The target is a serine hydrolase family protein from Enterobacterales.

Target sequence: MASKRLFIVHGFMAGPDHHWFGWLKKEAELLGMTVHIPAMPDPMAPDETAWLSALQAAVGEPDGDTWFVGHSLGCITILRYLNQQPPGRPAGGVIMVSGFSDAVPALPELEPFTRAPLDAAQLIRHIPQRIVVASLNDEIVPPALTLRLSQQLNAPFYGLPESGHFLDRDGFSELPLVAGLLRRLTAG

Starting binder sequence: MSFEEALEREYAKFLDRFRLMHGSDLEPRLTRREFEENFPQFLAHFLRQWREYVRSGGRSPFR

The predicted pose of the binder on its target:
């Protein structure tokens, strides 16, 4: 268990110290994981190429002991990173909180991250554990977009009521569902 | 477009996005810590965009 790695990838206008990321890091460390929360470049003006490069530099090559938790824009960043990996480099799993693979109407500046289609078949083959978490009243990323992501990836979907966008301002300094999922999926 | 016009327009967009993500309005509702961390990044980014706008003869990058 000491060899498992977790990468927590933040979203637009956020950073490693935001929301529930630091809390989840502590929870995952109690599970024996080595946890990284890489700071994505220029989070107020995100660039897909720069974010993918930063994630590649932080992770290197994935393997079956490499796990990811993404929030919002971080989700598609993880998926793009994994989609560009050569054959034979699976990950352990990905938990995607308020993720999307389609353009978000409220945030048109993020369109470049979703412009190219994902190779869903490749992702399904390379990511054995795929979990999608949505807030049913999310006003930033409509839950319909997150549901579509779960359908695209043939992934379990967890819809939480009245959770906003899982931000500090929505009351999320912790996110027990994700810690519980991580514990269950990494046990063994 | 003038420097002042571009700055005013881009700052308005920054405030709108900041409010959306951090739950604040102009100054009274912005968390001091979050604003102090984000505003220098905004300014640095804006100045890079402005230099490109001038260099390109006004063709990009402002949308």
């Amino acid at each position: 268990m000491a060899s498992k790695r977790l990468f927590i990838v933040h979203g637009f206008m956020a950073g490693p110290d935001h929301h529930w990321f630091g809390w989840l890091k502590k929870e995952a460390e109690l599970l024996g994981m080595t946890v990284h929360i890489p700071a994505m470049p220029d989070p107020m003006a995100p660039d897909e190429t720069a974010w993918l490069s930063a994630l590649q530099a932080a992770v290197g090559e994935p393997d079956g002991d490499t796990w990811f938790v993404g929030h919002s824009l971080g989700c598609i960043t993880i998926l793009r990173y994994l989609n560009q990996q050569p054959p034979g480099r699976p990950a352990g799993g990905v938990i995607m909180v308020s993720g999307f693979s389609d353009a978000v109407p409220a945030l048109p500046e993020l369109e470049p991250f979703t412009r190219a289609p994902l190779d869903a078949a490749q992702l399904i083959r390379h990511i054995p554990q795929r979990i999608v978490v949505a807030s049913l009243n999310d006003e930033i990323v409509p839950p319909a977009l997150t549901l579509r992501l779960s359908q695209q990836l043939n992934a379990p979907f967890y819809g939480l009521p009245e959770s906003g966008h899982f931000l500090d301002r929505d009351g999320f300094s912790e996110l027990p569902l994700v810690a519980g999922l991580l514990r269950r999926l990494t046990a063994g | 477009m003038s420097f002042e016009e571009a700055l005013e327009r881009e700052y308005a967009k920054f405030l709108d996005r900041f409010r959306l993500m951090h739950g604040s309005d102009l100054e009274p509702r912005l968390t001091r810590r979050e604003f102090e961390e984000n505003f220098p990044q905004f300014l640095a980014h804006f100045l890079r965009q402005w230099r490109e706008y001038v260099r390109s003869g006004g063709r990009s990058p402002f949308r």

All complexes described here are computed models, so the binding outcomes are predictions rather than measurements.

## Design 1: positions 17 and 45

The starting binder is the first template, and changing R to P at position 17 and H to Y at position 45 is predicted to weaken binding. Neither sequence docks convincingly, so contacts cannot explain the result. Proline may disturb the binder's first helix, but its effect cannot be separated from that of Y45 in the second.

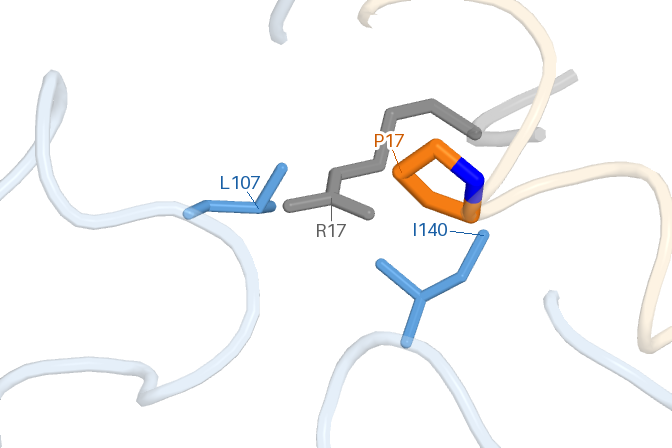
R to P at position 17 near target L107 and I140, with the old binder laid onto the new pose (old side chain gray, new one orange, target residues blue). These views use one predicted model apiece and draw its polar contacts as dashes; some don't hold up in repeat predictions, and the text doesn't count them.

## Design 2: position 22

On its own, H to Y at position 22 is disfavored by the calculation. This loop position gains a larger aromatic ring, but the binder still has no well-defined placement on the target.

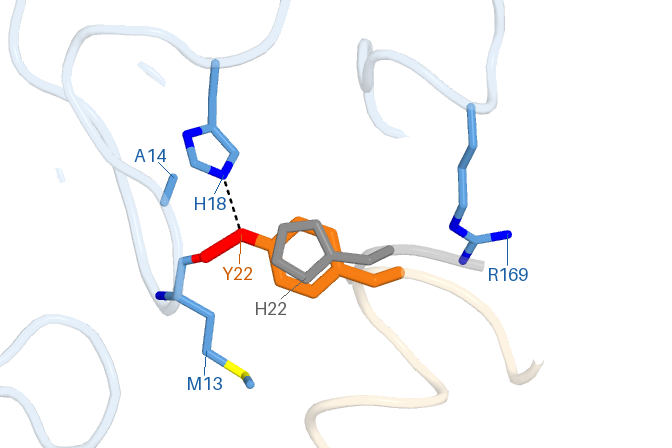
H to Y at position 22, with target M13, A14, H18 and R169.

## Design 3: positions 17, 18 and 21

Predicted affinity decreases with R to W at position 17, F to M at position 18 and M to I at position 21. The first helix loses a charge and becomes more hydrophobic, yet no reliable interface emerges.

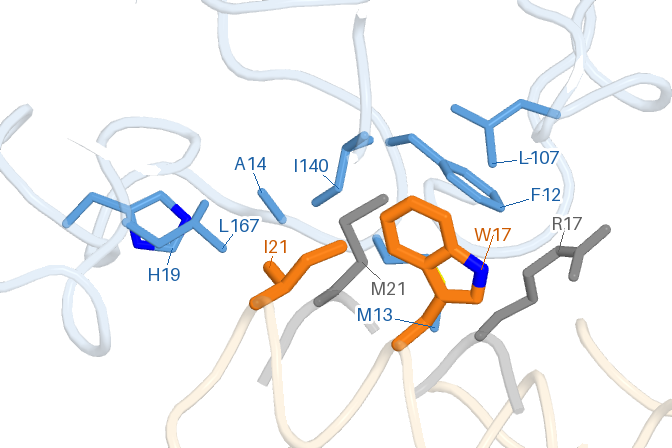
R to W at position 17 and M to I at position 21, with target residues including F12, M13 and I140.

## Design 4: positions 14, 20 and 42

With F to M at position 14, L to F at position 20 and F to I at position 42, the design is predicted to bind more weakly. These substitutions reshape nonpolar side chains on both helices, but the docking remains too uncertain to suggest a cause.

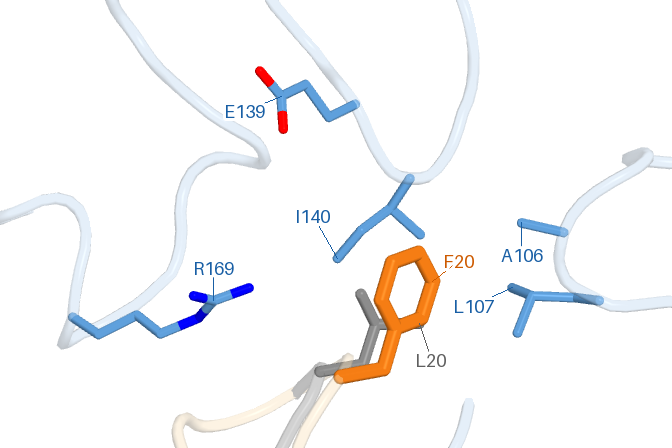
L to F at position 20, with target residues including L107, I140 and R169.

## Design 5: positions 17 and 22

Pairing R to P at position 17 with H to Y at position 22 lowers predicted affinity. Each has already appeared in a disfavored design, and together they still leave the binder's placement unresolved.

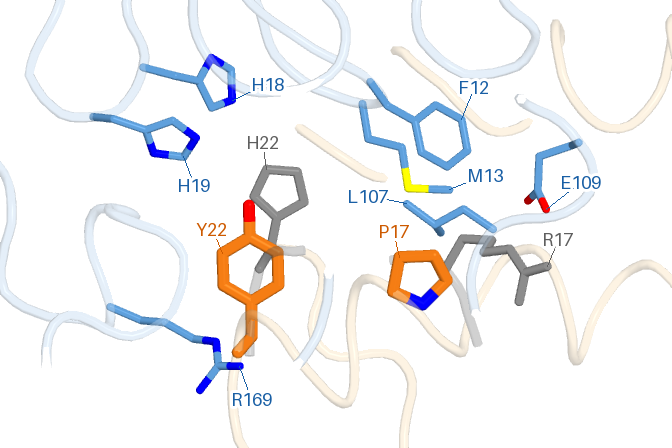
R to P at position 17 and H to Y at position 22, with target residues including M13, H18 and E109.

## Design 6: positions 21 and 42

The calculation disfavors M to N at position 21 combined with F to Q at position 42. Each helix trades a hydrophobic side chain for a polar amide. That may remove surface suited to burial, although there are no dependable contacts to test the idea against.

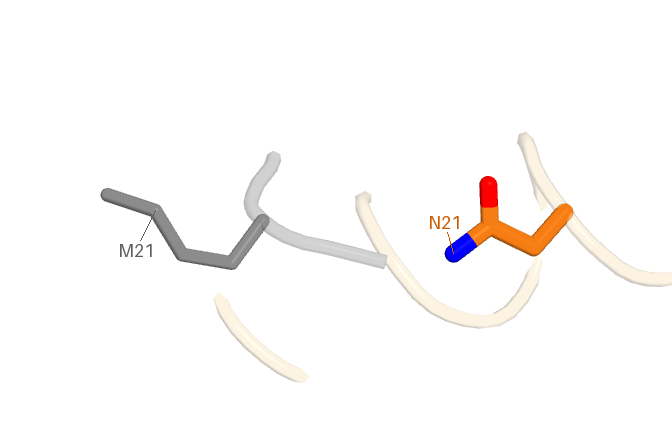
M to N at position 21, with the old binder laid onto the new pose and no target residue close enough to draw.

## Design 7: position 17

R to Q at position 17 is predicted to weaken binding. Glutamine is polar and suits a helix, but it lacks arginine's reach and charge. With neither binder reliably docked, the cause stays open, and the starting sequence remains the template.

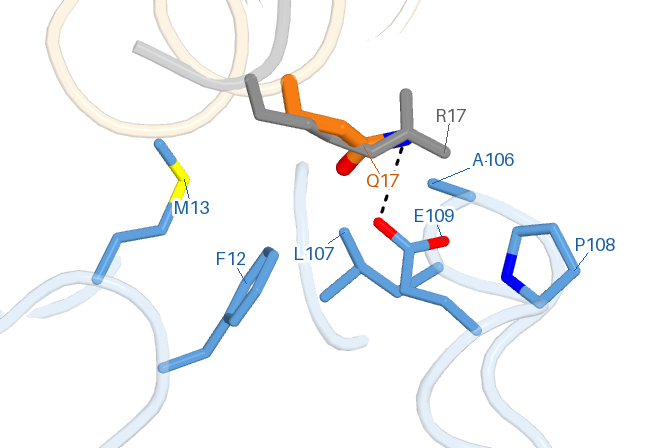
R to Q at position 17, with target residues including F12, A106 and E109.

## Design 8: positions 21, 22 and 38

With M to F at position 21, H to Y at position 22 and N to A at position 38, the modelled interface improves. The binder now adopts a defined pose. On its first helix, F21 nestles against target F12, M13, I140 and L167, a hydrophobic patch well suited to an aromatic ring. Binder Y22 lies against target M13 and H18, hydrogen-bonding to H18 and to the M13 backbone. On the second helix, A38 meets target M44.

Y22 alone is disfavored in design 2, so any benefit from it seems to depend on the accompanying substitutions. All three pass into the new template.

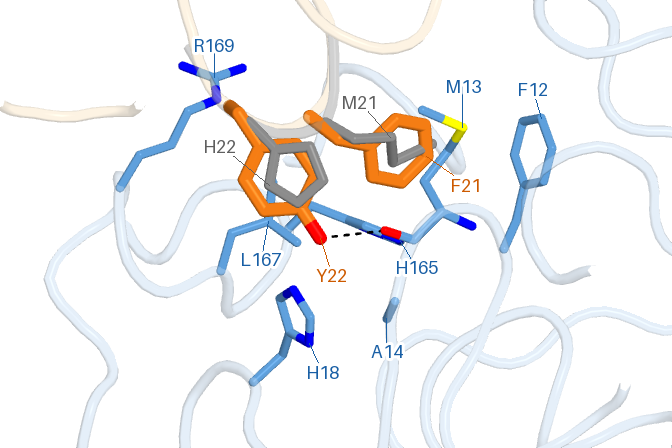
M to F at position 21 and H to Y at position 22, with target residues including F12, M13, H18 and L167.

## Design 9: positions 21 and 22

F to A at position 21 and Y to T at position 22 sharply decrease predicted affinity, and the defined pose disappears. Alanine probably cannot cover the hydrophobic patch around target F12 and I140. Threonine keeps a hydroxyl, but is likely too short to reproduce tyrosine's hydrogen bonds.

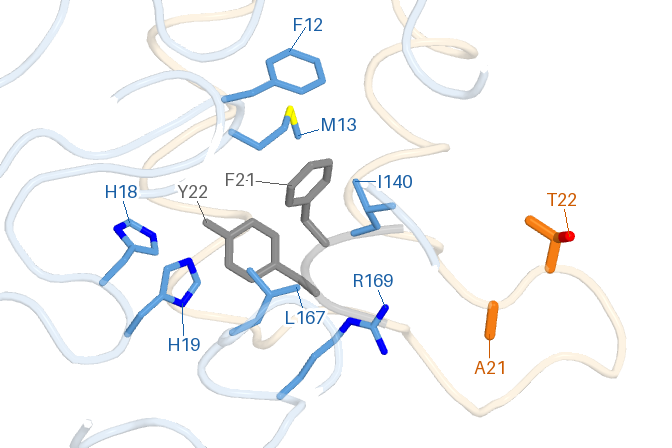
F to A at position 21 and Y to T at position 22, laid onto the template's pose near target F12, M13, H18 and I140.

## Design 10: positions 18 and 20

After F to R at position 18 and L to F at position 20, the modelled interface deteriorates badly. In the template, binder F18 touches target M13, while binder L20 rests on target I140 and forms a backbone hydrogen bond with target R169. The variant has no reliable placement. A charge beside methionine or a bulky ring against isoleucine could be responsible.

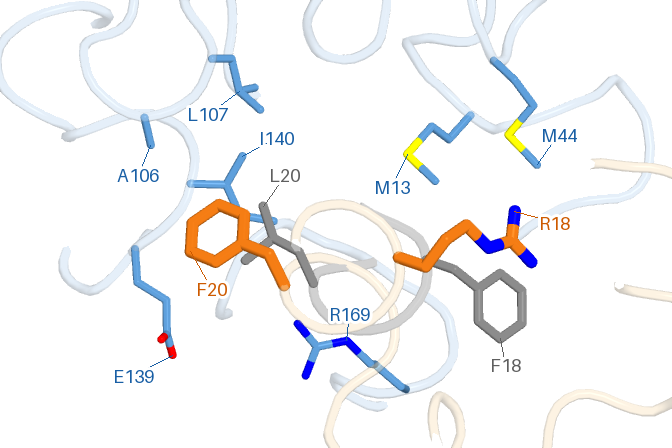
F to R at position 18 and L to F at position 20, with target residues including M13, I140 and R169.

## Design 11: position 17

Made alone, R to P at position 17 is strongly disfavored by the calculation. The template's arginine lies along target F12, M13 and L107, hydrogen-bonds to the backbone of target A106 and forms a salt bridge with target E109. Proline can supply neither polar interaction and may distort the helix, which plausibly explains why the docking becomes uncertain.

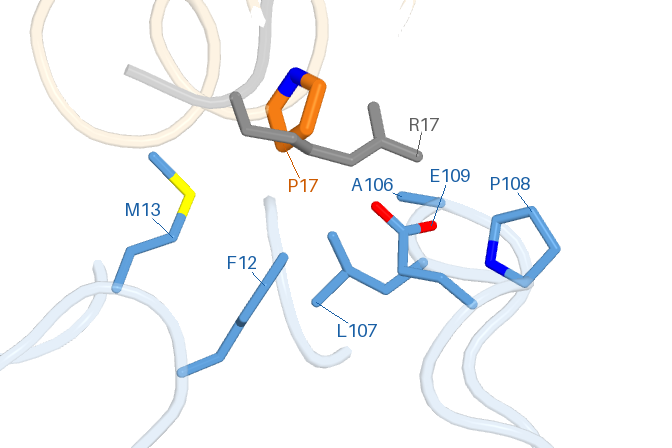
R to P at position 17, with target residues including A106, L107 and E109.

## Design 12: position 28

P to D at position 28 is predicted to strengthen binding greatly. Neither residue at this loop position makes a lasting contact with the target. Elsewhere, binder E34 gains a hydrogen bond to target H18, while binder L20 loses its backbone bond to target R169.

These shifts do not readily explain so large a gain. Replacing a rigid proline may let the loop position the helices better, or the added charge may matter. The design becomes the template.

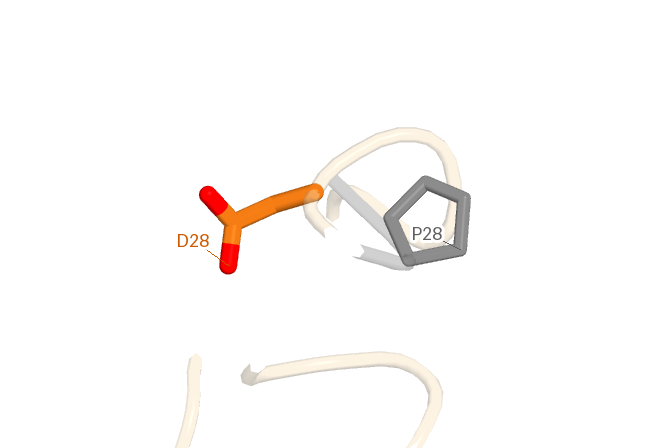
P to D at position 28, with no target residue close enough to draw.

## Design 13: positions 38 and 41

With A to W at position 38 and Q to R at position 41, the binder is predicted to bind more tightly. Where alanine reaches only target M44, tryptophan spreads across target M13, A14, H18, P43 and M44. Binder Q41 sits against target M44, whereas R41 only grazes that residue and neighboring P43. Binder F42 also comes into contact with target M44.

The broad indole ring seems a good match for this largely nonpolar surface, though the two substitutions are not tested separately. Both join the template.

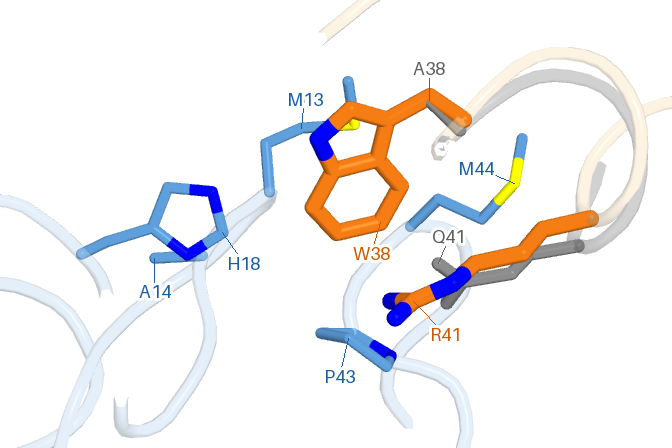
A to W at position 38 and Q to R at position 41, with target M13, A14, H18, P43 and M44.

## Design 14: positions 14, 17 and 20

F to L at position 14, R to K at position 17 and L to A at position 20 bring a steep decrease in predicted affinity. In the template, binder F14 covers target M44 and binder L20 covers target I140, so smaller side chains may leave gaps. Lysine keeps the charge but may not engage target A106 and E109 together as arginine's branched head does. The variant docks too uncertainly to distinguish these explanations.

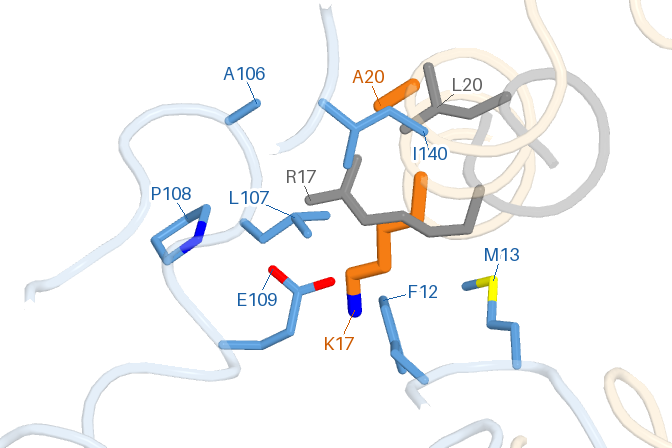
R to K at position 17 and L to A at position 20, with target residues including A106, E109 and I140.

## Design 15: positions 20, 21 and 38

Combining L to F at position 20, F to Q at position 21 and W to Y at position 38 is predicted to weaken binding severely. No settled pose remains. Glutamine is probably a poor partner for the hydrophobic patch that binder F21 occupies, but crowding near target I140 or the smaller ring at position 38 could also contribute.

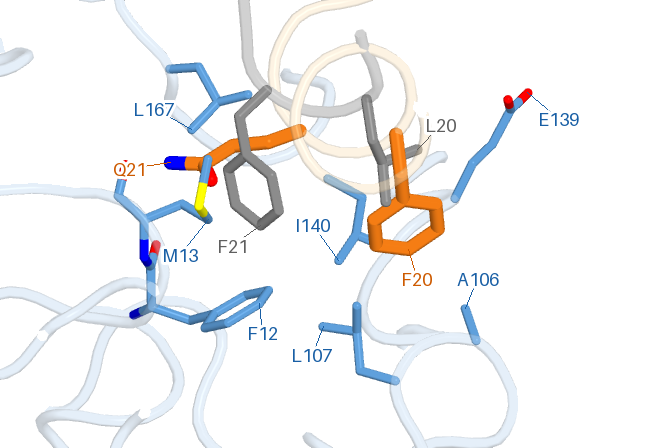
L to F at position 20 and F to Q at position 21, laid onto the template's pose near target F12, M13, I140 and L167.

## Design 16: positions 17 and 45

On the current template, R to P at position 17 with H to Y at position 45 makes the modelled interface deteriorate markedly. The binder keeps a defined pose, with P17 touching target F12 and M13, but arginine's links to target A106, L107 and E109 are gone. Binder Y45 reaches target D42, M44 and A45, where histidine meets only A45.

Binder L20 regains its backbone bond to target R169 and binder F21 reaches target L107, while binder E34 and F42 lose their contacts. Given design 11, the proline probably costs more than any added packing repays.

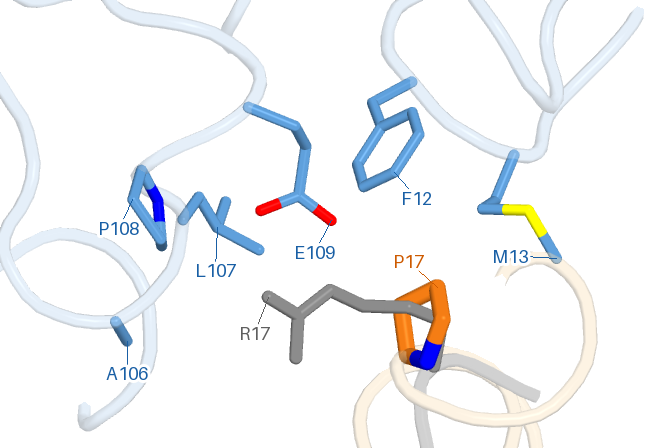
R to P at position 17, with target residues including F12, M13 and E109.

## Design 17: positions 17 and 38

The variant with R to N at position 17 and W to A at position 38 is predicted to bind more weakly. Asparagine touches target F12 and M13 and hydrogen-bonds to target E109, but lacks the salt bridge and the bond to target A106. Alanine only brushes target M44, which binder F42 no longer contacts. New packing of binder F14 against target M13, and binder F21 against target L107, apparently does not compensate.

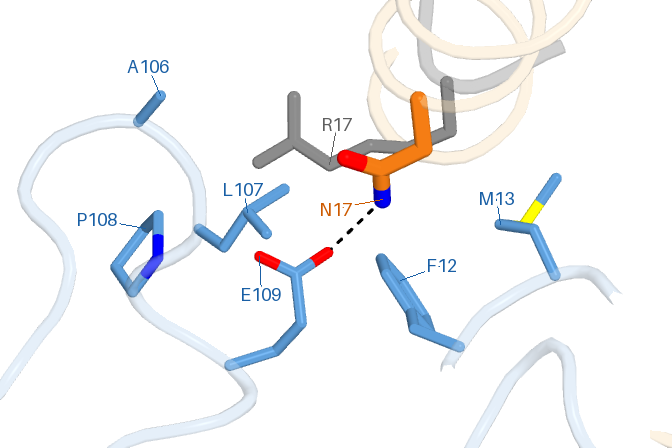
R to N at position 17, with target residues including F12, M13, A106 and E109.

## Design 18: positions 36 and 38

E to D at position 36 together with W to A at position 38 is disfavored by the calculation. Neither acidic residue at position 36 steadily engages the target. Tryptophan's broad footprint shrinks to target M44 alone, and binder F42 again loses its contact. Lost packing is the likelier cause, although aspartate may also destabilize the second helix.

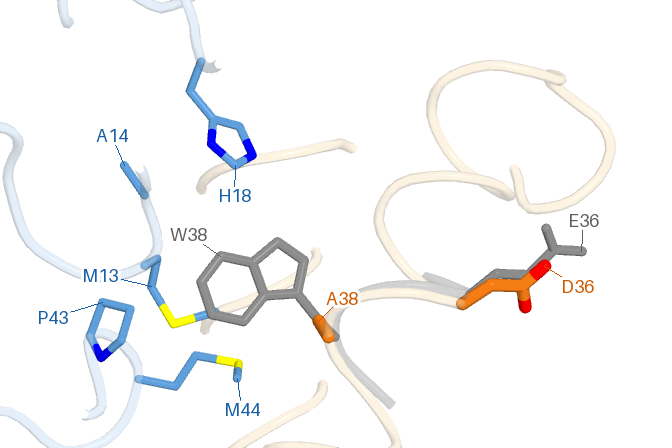
E to D at position 36 and W to A at position 38, with target M13, A14, H18, P43 and M44.

## What the predictions favor

Design 13 is the best overall, with a confidently modelled interface and much higher predicted affinity than the starting binder. It carries forward F21, Y22, D28, W38 and R41.

Final binder sequence: MSFEEALEREYAKFLDRFRLFYGSDLEDRLTRREFEEWFPRFLAHFLRQWREYVRSGGRSPFR

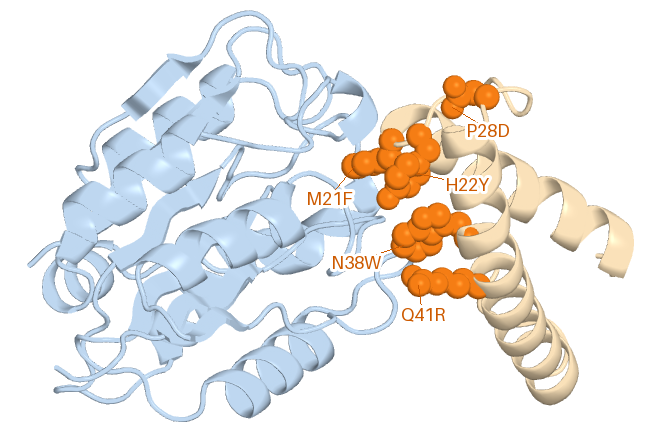
The final complex, with the target pale blue, the binder pale orange and side chains that differ from the start as orange spheres.

The predictions favor a binder that covers this target's hydrophobic loop residues with aromatic rings and adds well-placed polar contacts. Phenylalanine at position 21 suits the patch formed by target F12, M13, I140 and L167, while tryptophan at position 38 spans the surface from target M13 and H18 to P43 and M44. Supporting packing comes from binder F14 and F42 on target M44, binder L20 on target I140, and binder H45 on target A45.

For polar contacts, the models favor arginine at position 17, reaching target E109 and the A106 backbone. Tyrosine at position 22, in the company of F21, and glutamate at position 34 both engage target H18. Aspartate is preferred to proline at loop position 28, despite making no steady contact.

The calculations argue against proline or shorter polar residues at position 17, and against combinations that shrink the rings at positions 21, 22 and 38 or put polar side chains at positions 18 and 21. Extra bulk is no general remedy either: every design with phenylalanine at position 20 is disfavored, though that substitution is never tested alone.